Mutating a minibinder against a bacterial DUF1801 domain-containing protein

Target sequence: MAMKKSVESVSDYISAAPAWARPILRELRRVIRTAAPKAKESISYQMPYYALDGRVAYFGAYQAHCSFHWISSEDKREFSNVLAKARVVGSTLQIPKGEKVPTTLIRRIVQAHVRRNLAKKKK

Starting binder: MTMTKAQIAAIVRAVWDELSPEERENGDKFKRALYRHAREAGFSDEDADRNFMGNFDKVLEVLDELEQQ

Modelled complex:
Amino acid sequence: MAMKKSVESVSDYISAAPAWARPILRELRRVIRTAAPKAKESISYQMPYYALDGRVAYFGAYQAHCSFHWISSEDKREFSNVLAKARVVGSTLQIPKGEKVPTTLIRRIVQAHVRRNLAKKKK
Amino acid sequence: MTMTKAQIAAIVRAVWDELSPEERENGDKFKRALYRHAREAGFSDEDADRNFMGNFDKVLEVLDELEQQ
Repeated sequence: MAMKKSVESVSDYISAAPAWARPILRELRRVIRTAAPKAKESISYQMPYYALDGRVAYFGAYQAHCSFHWISSEDKREFSNVLAKARVVGSTLQIPKGEKVPTTLIRRIVQAHVRRNLAKKKK
Repeated sequence: MTMTKAQIAAIVRAVWDELSPEERENGDKFKRALYRHAREAGFSDEDADRNFMGNFDKVLEVLDELEQQ
């Protein structure tokens, strides 16, 4: 039986995604890299992953939406008013096919993850 | 073969306890530890992959809880 092929880079992941998803995934990548320029980019759980002193973010494409992972309990408290207007399902921020990436919200969440990771590190 | 949410949580917690803080943030090391613990619990790598991917929200929920301790 044919073995499953895994992607090994974020670039390969985006290239292999459905055509409708690629611009959304490129924008998610851009926003995260701009908000967390020192984060290490890799593949985890077969999707784009970012780490800097801890977990920062994942993103991926699904059948009818792309997703930003994850919205933590702390994020829900800090960004409650803005998140109430976003498509959040569980710990996932969904970006349906044909919708715009909520760039400002994602930047703020990524920056909060980086800030909290640094605070927990305690030199 | 299907993992329950309780089995997923138990595996994630075991991996967390095993790994150092630096290793926990390394996605490749964390994933390898997840698969090893799943094998010890009787799941093939293919079953583990399917279950962890299909229950990613649960994995993240458990990690969020552990980070708040």

No binder here was made or tested; all structures and binding effects are predictions.

The first mutant carried D49Y in binder helix 4, where Asp49 had hydrogen-bonded to target Gln46. Modelling judged the mutation inconsequential, and the starting design remained the current lead. Tyr49 rested against Gln46 instead, while binder Met53 lost its contact with that residue. The hydrogen bond appeared to be replaceable.

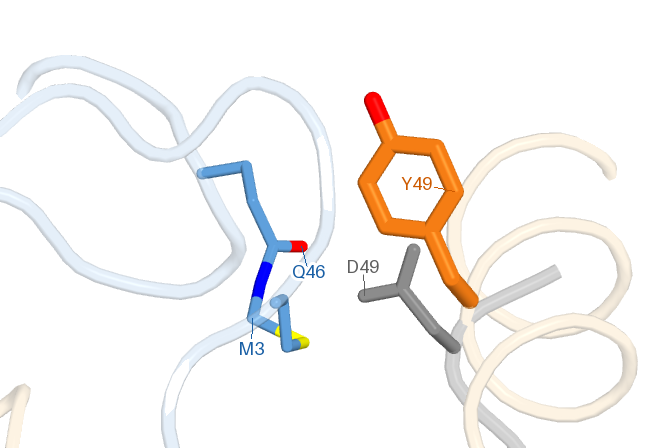
D49Y beside target Gln46 and Met3, with the old side chain gray, the new one orange and target residues blue. Only one of the repeated predictions is pictured each time, with dashes for its possible hydrogen bonds; the text counts only contacts that most of the models share.

K31P, in helix 3, replaced a lysine that only grazed target Tyr45 and Gln46. It was predicted to be strongly beneficial for binding, and the mutant became the current lead. Pro31 packed against Tyr45. Elsewhere, binder Arg24 gained a backbone hydrogen bond to target Arg55, and binder Asp57 and Leu60 picked up contacts with target Ser91, although Met53 left Gln46. The rigid proline ring may have both suited the aromatic surface and helped seat the whole binder.

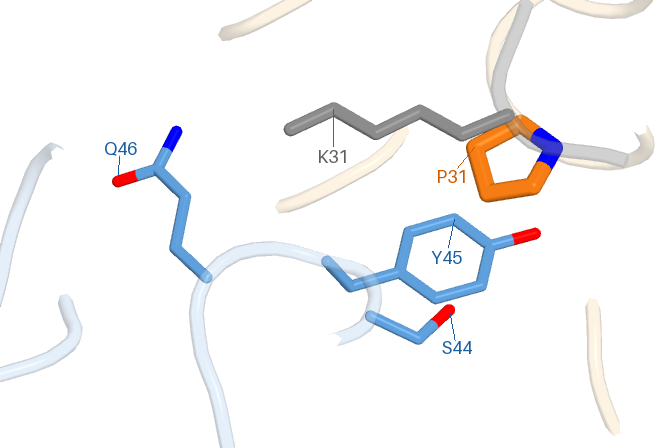
K31P with target Ser44, Tyr45 and Gln46.

E25Q removed a charge from helix 2. Glu25 had made a backbone hydrogen bond to target Tyr49, packed against the loop residues Asp53 and Gly54, and bonded to the Gly54 backbone. Given this mutation, the binder was expected to fall far short of the current lead. Gln25 kept both hydrogen bonds but lost the Asp53 contact, and binder Asp57 lost its bond to the target Ser91 backbone. These small shifts did not readily explain so large a drop.

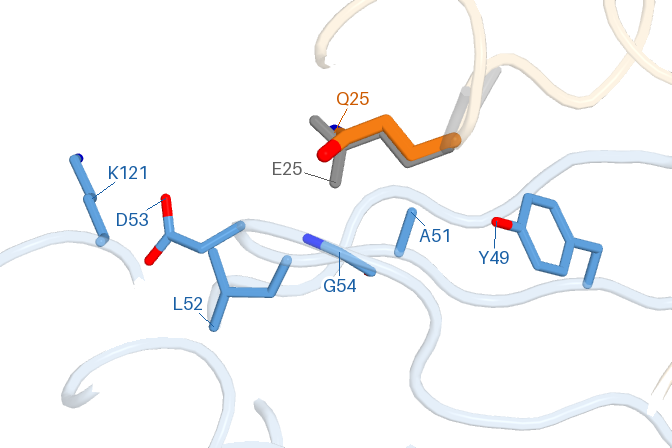
E25Q with target Tyr49, Asp53 and Gly54.

P31V put a branched side chain where the proline had rested on target Tyr45. The computed verdict was strongly detrimental, and no reliable binding pose emerged. Valine is similarly small and nonpolar, so proline's advantage probably came from its ring shape or its restraint on the backbone.

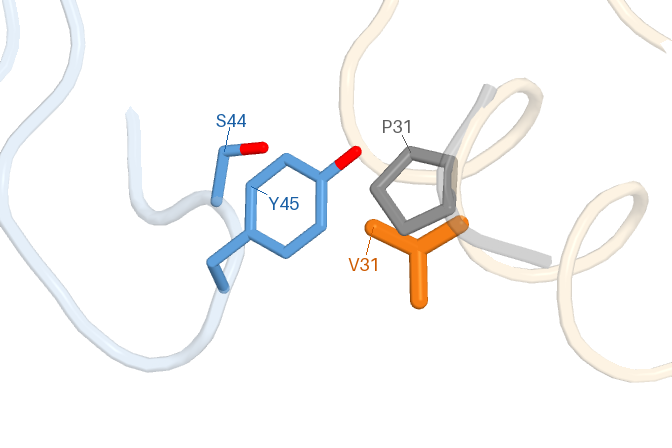
P31V laid onto the current lead's pose, with target Ser44 and Tyr45.

The next mutant combined G27I, E61N and E67Q. The loop residue Gly27 had made a backbone hydrogen bond to target Ser44. In helix 5, Glu61 had brushed target Ser91, and Glu67 had formed a salt bridge with target Arg55 and packed on Trp70. The set was predicted to harm binding severely relative to the current lead. The binder could not be placed with confidence. Isoleucine might have distorted a loop that needed glycine's flexibility, but no single mutation could be blamed.

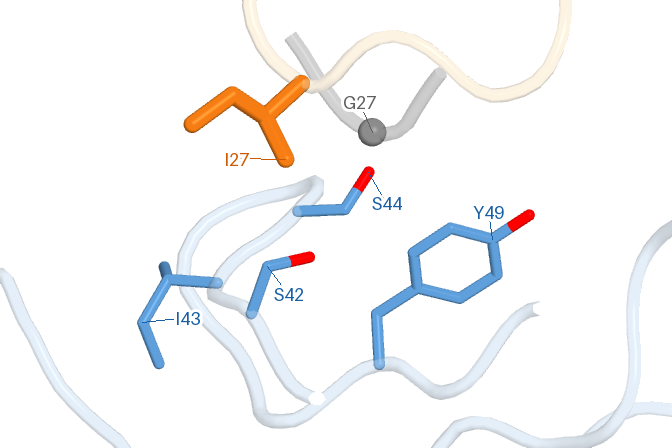
G27I laid onto the current lead's pose, with target Ile43, Ser44 and Tyr49.

D57N, in helix 5, changed an aspartate that hydrogen-bonded to target Thr92 and the Ser91 backbone. With it, the binder was expected to surpass the current lead, and the mutation was carried forward alongside K31P. Asn57 kept both bonds and added one to the backbone of target Val89. An amide can donate hydrogen bonds as well as accept them, which likely suited this stretch of backbone better than a carboxylate.

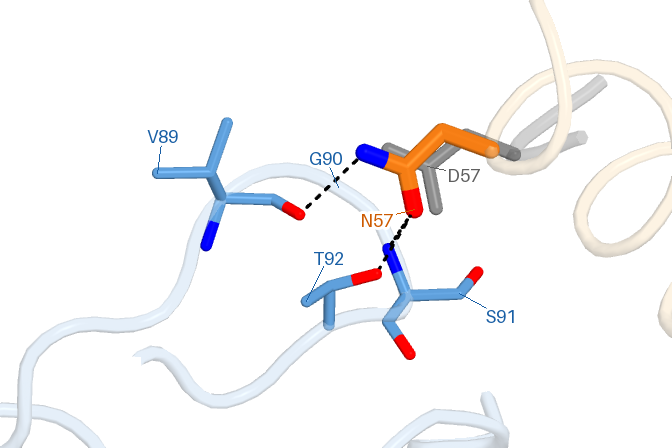
D57N with target Val89, Gly90, Ser91 and Thr92.

N57R then put a long, positive side chain in place of the asparagine bonded to target Val89, Ser91 and Thr92. Modelling rated it strongly detrimental. Arg57 merely lay against Val89, with all of those hydrogen bonds gone. Its polar end probably reached too far to engage the same groups.

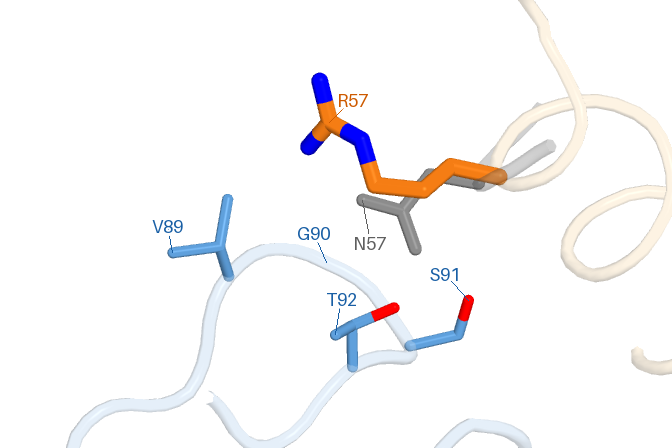
N57R with target Val89, Ser91 and Thr92.

L60I altered a helix 5 leucine that packed against target Tyr58, His69, Trp70 and Ser91. It was predicted to be much worse for binding than the current lead. Ile60 kept these contacts except Tyr58. Binder Asp64 lost its packing on target Trp70 and Ser73, while Met53 regained Gln46. Branching next to the backbone may have shifted how the helix sat on the target.

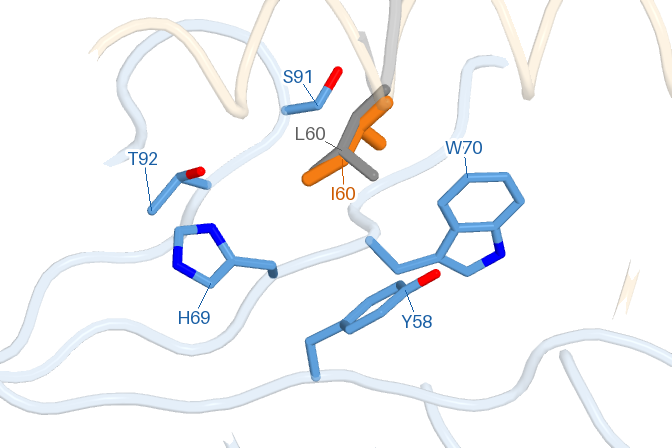
L60I with target Tyr58, His69, Trp70 and Ser91.

L60A cut the same leucine, with its largely aromatic surroundings, down to a methyl group. This mutant was expected to fall well below the current lead. It had no dependable pose, presumably because alanine left the site unfilled. Together with L60I, it suggested that both leucine's bulk and its shape mattered.

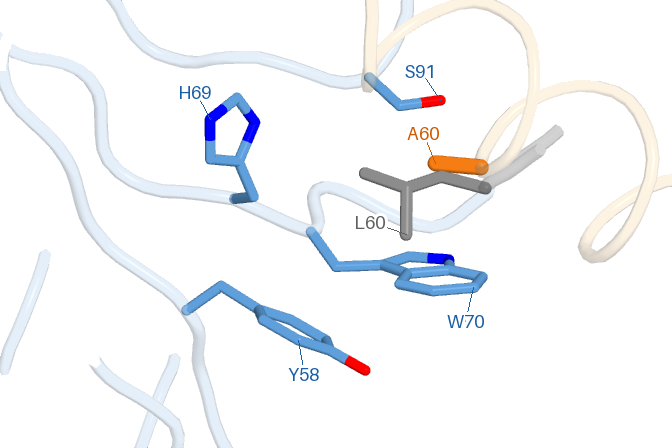
L60A with target Tyr58, His69, Trp70 and Ser91.

E25I, Y35R and E67D were introduced together. Glu25 had contacted target Tyr49, Asp53 and Gly54, Tyr35 in helix 3 had no steady target partner, and Glu67 had paired with target Arg55 and touched Trp70. The computed verdict was beneficial, and all three passed into the current lead. Ile25 kept the backbone bond to Tyr49 and the packing on Asp53 and Gly54, but not the bond to Gly54. Arg35 made no lasting contact, and Asp67 gave up the salt bridge, only skimming target Trp70 and Lys120. Binder Met53 regained target Gln46, Asp49 lost its bond to it, and Leu60 left Tyr58. The contacts did not explain the gain, and no one mutation could be credited, but neither the charge at position 25 nor the salt bridge seemed essential.

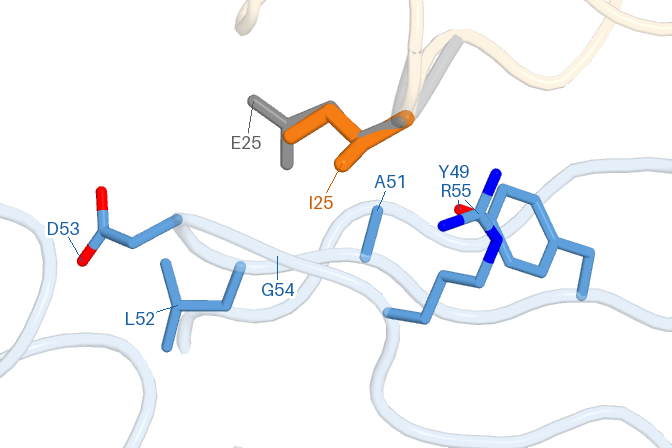
E25I with target Tyr49, Asp53, Gly54 and Arg55.

F56Y added a hydroxyl to the helix 5 phenylalanine that packed among target Tyr45, Met47, Tyr58 and His69. It was predicted to weaken binding greatly relative to the current lead. Tyr56 packed against and hydrogen-bonded to Tyr58 but lost the other partners. Binder Asp49 gained a contact with target Tyr45, while Leu63 left Trp70 and Asp64 lost packing on Ser73. The largely nonpolar pocket apparently could not take the hydroxyl without displacing the ring.

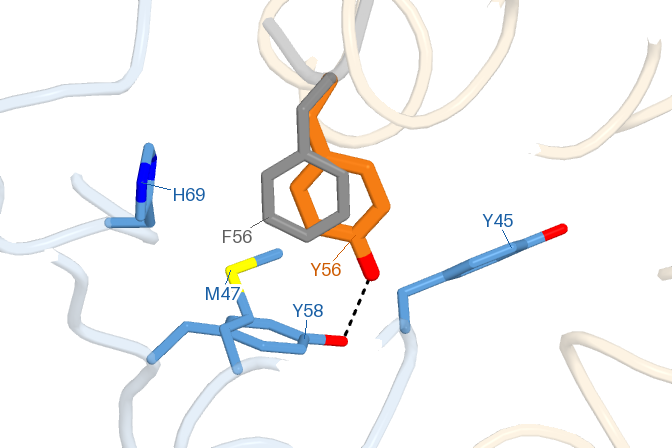
F56Y with target Tyr45, Met47, Tyr58 and His69.

N57Q lengthened the amide bonded to target Val89, Ser91 and Thr92 by one carbon. The mutant was expected to roughly equal the current lead, which was retained. Gln57 held the bonds to Thr92 and the Ser91 backbone but not the one to Val89. A neutral amide of either length seemed to serve, so the Val89 bond alone probably did not account for asparagine's edge over aspartate.

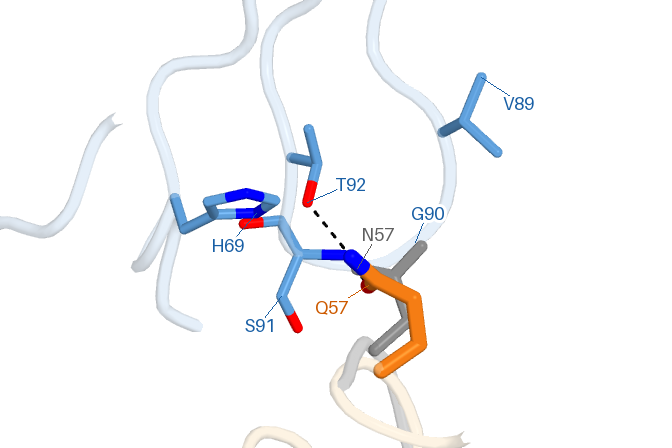
N57Q with target Val89, Ser91 and Thr92.

M53E placed a charge in helix 4, where Met53 lay against target Tyr45 and Gln46. Modelling found it inconsequential, and the current lead stood. Glu53 scarcely reached either residue, suggesting that the methionine's contacts had contributed little.

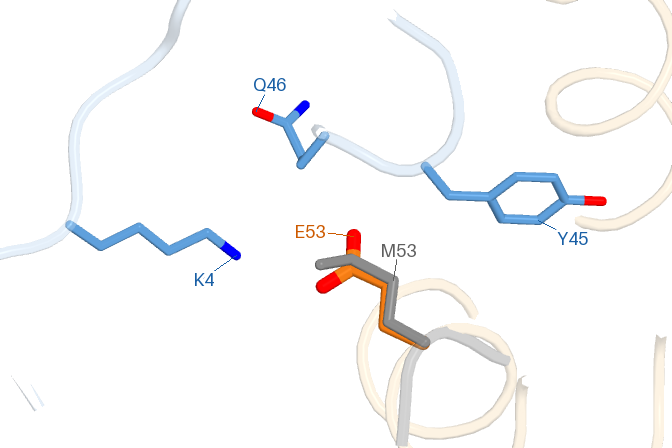
M53E with target Tyr45, Gln46 and Lys4.

L63Q made a helix 5 position polar, replacing a leucine that touched target Arg55 and Trp70. It was predicted to be neutral for binding and was not kept. Gln63 stayed against Arg55 but lost Trp70, and binder Asp64 lost packing on target Ser73. This position likely lay near enough to solvent to tolerate a polar group.

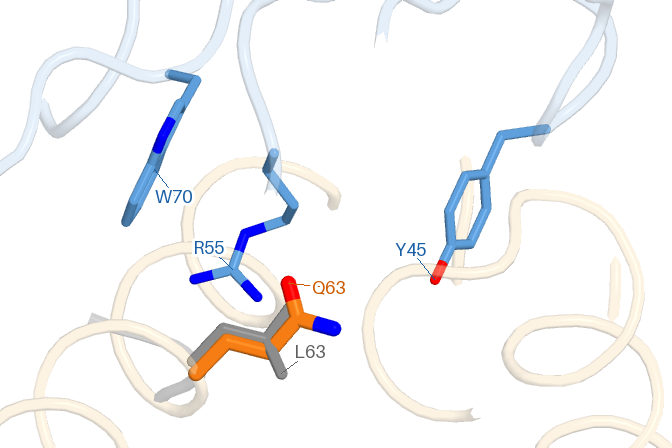
L63Q with target Arg55, Trp70 and Tyr45.

F56N swapped the ring held by target Tyr45, Met47, Tyr58 and His69 for a small amide. With it, the binder was expected to trail the current lead by a wide margin. Asn56 made no stable target contact. Binder Asn57 gained contacts with target Ser91, but Ile25 left Asp53, Met53 left Gln46, and Leu60 left Ser91. Emptying the pocket seemed to loosen the interface well beyond it.

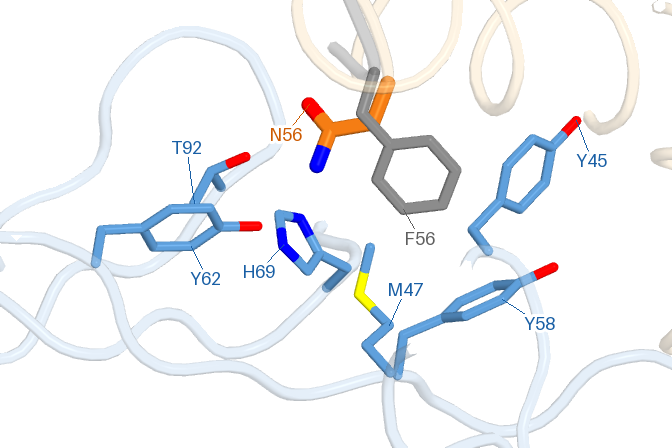
F56N with target Tyr45, Met47, Tyr58 and His69.

Another mutant combined I25H, F56S and N57M. Ile25 had contacted target Tyr49, Asp53 and Gly54, Phe56 had filled the pocket by Tyr58, and Asn57 had bonded to Val89, Ser91 and Thr92. The computed verdict was strongly detrimental. His25 kept the backbone bond to Tyr49 and packed on Gly54 and Arg55. Ser56 touched Trp70 and bonded to Ser91, while Met57 only packed on Ser91. Binder Leu60 lost target His69 and Ser91, and Met53 lost Gln46. Removing Phe56 was a plausible cause, given the other mutants there, but the effects could not be separated.

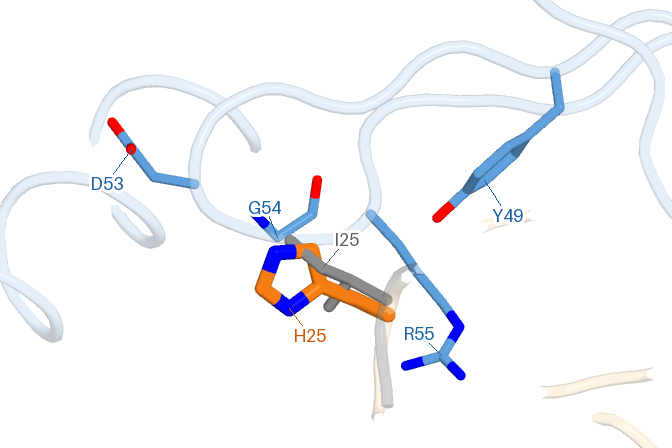
I25H with target Tyr49, Asp53, Gly54 and Arg55.

The best design overall carried E25I, K31P, Y35R, D57N and E67D. It was predicted to bind far better than the starting binder, with a confidently modelled interface.

Final binder: MTMTKAQIAAIVRAVWDELSPEERINGDKFPRALRRHAREAGFSDEDADRNFMGNFNKVLEVLDELDQQ

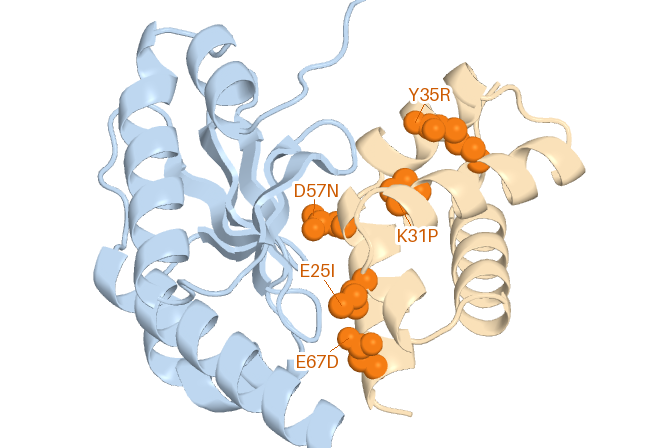
The final complex, with the target pale blue, the binder pale orange and the side chains that differ from the start as orange spheres.

The predictions favored a binder anchored by helix 5, with phenylalanine at position 56 among target Tyr45, Met47, Tyr58 and His69, and leucine at 60 against His69, Trp70 and Ser91. They also favored a neutral amide at 57, bonding to the target's Ser91 backbone and Thr92, and proline at 31 against Tyr45. The best design retained backbone hydrogen bonds from binder Arg24, Ile25 and Gly27 to target Arg55, Tyr49 and Ser44, respectively, and bonds from binder Asp64 and Gln68 to target Ser73, though the value of these bonds was not isolated. Binder positions 49, 53 and 63 tolerated the substitutions tried, and the salt bridge from 67 appeared dispensable. The predictions argued against a hydroxyl or a small polar residue at 56, isoleucine or alanine at 60, arginine at 57, valine at 31 and glutamine at 25.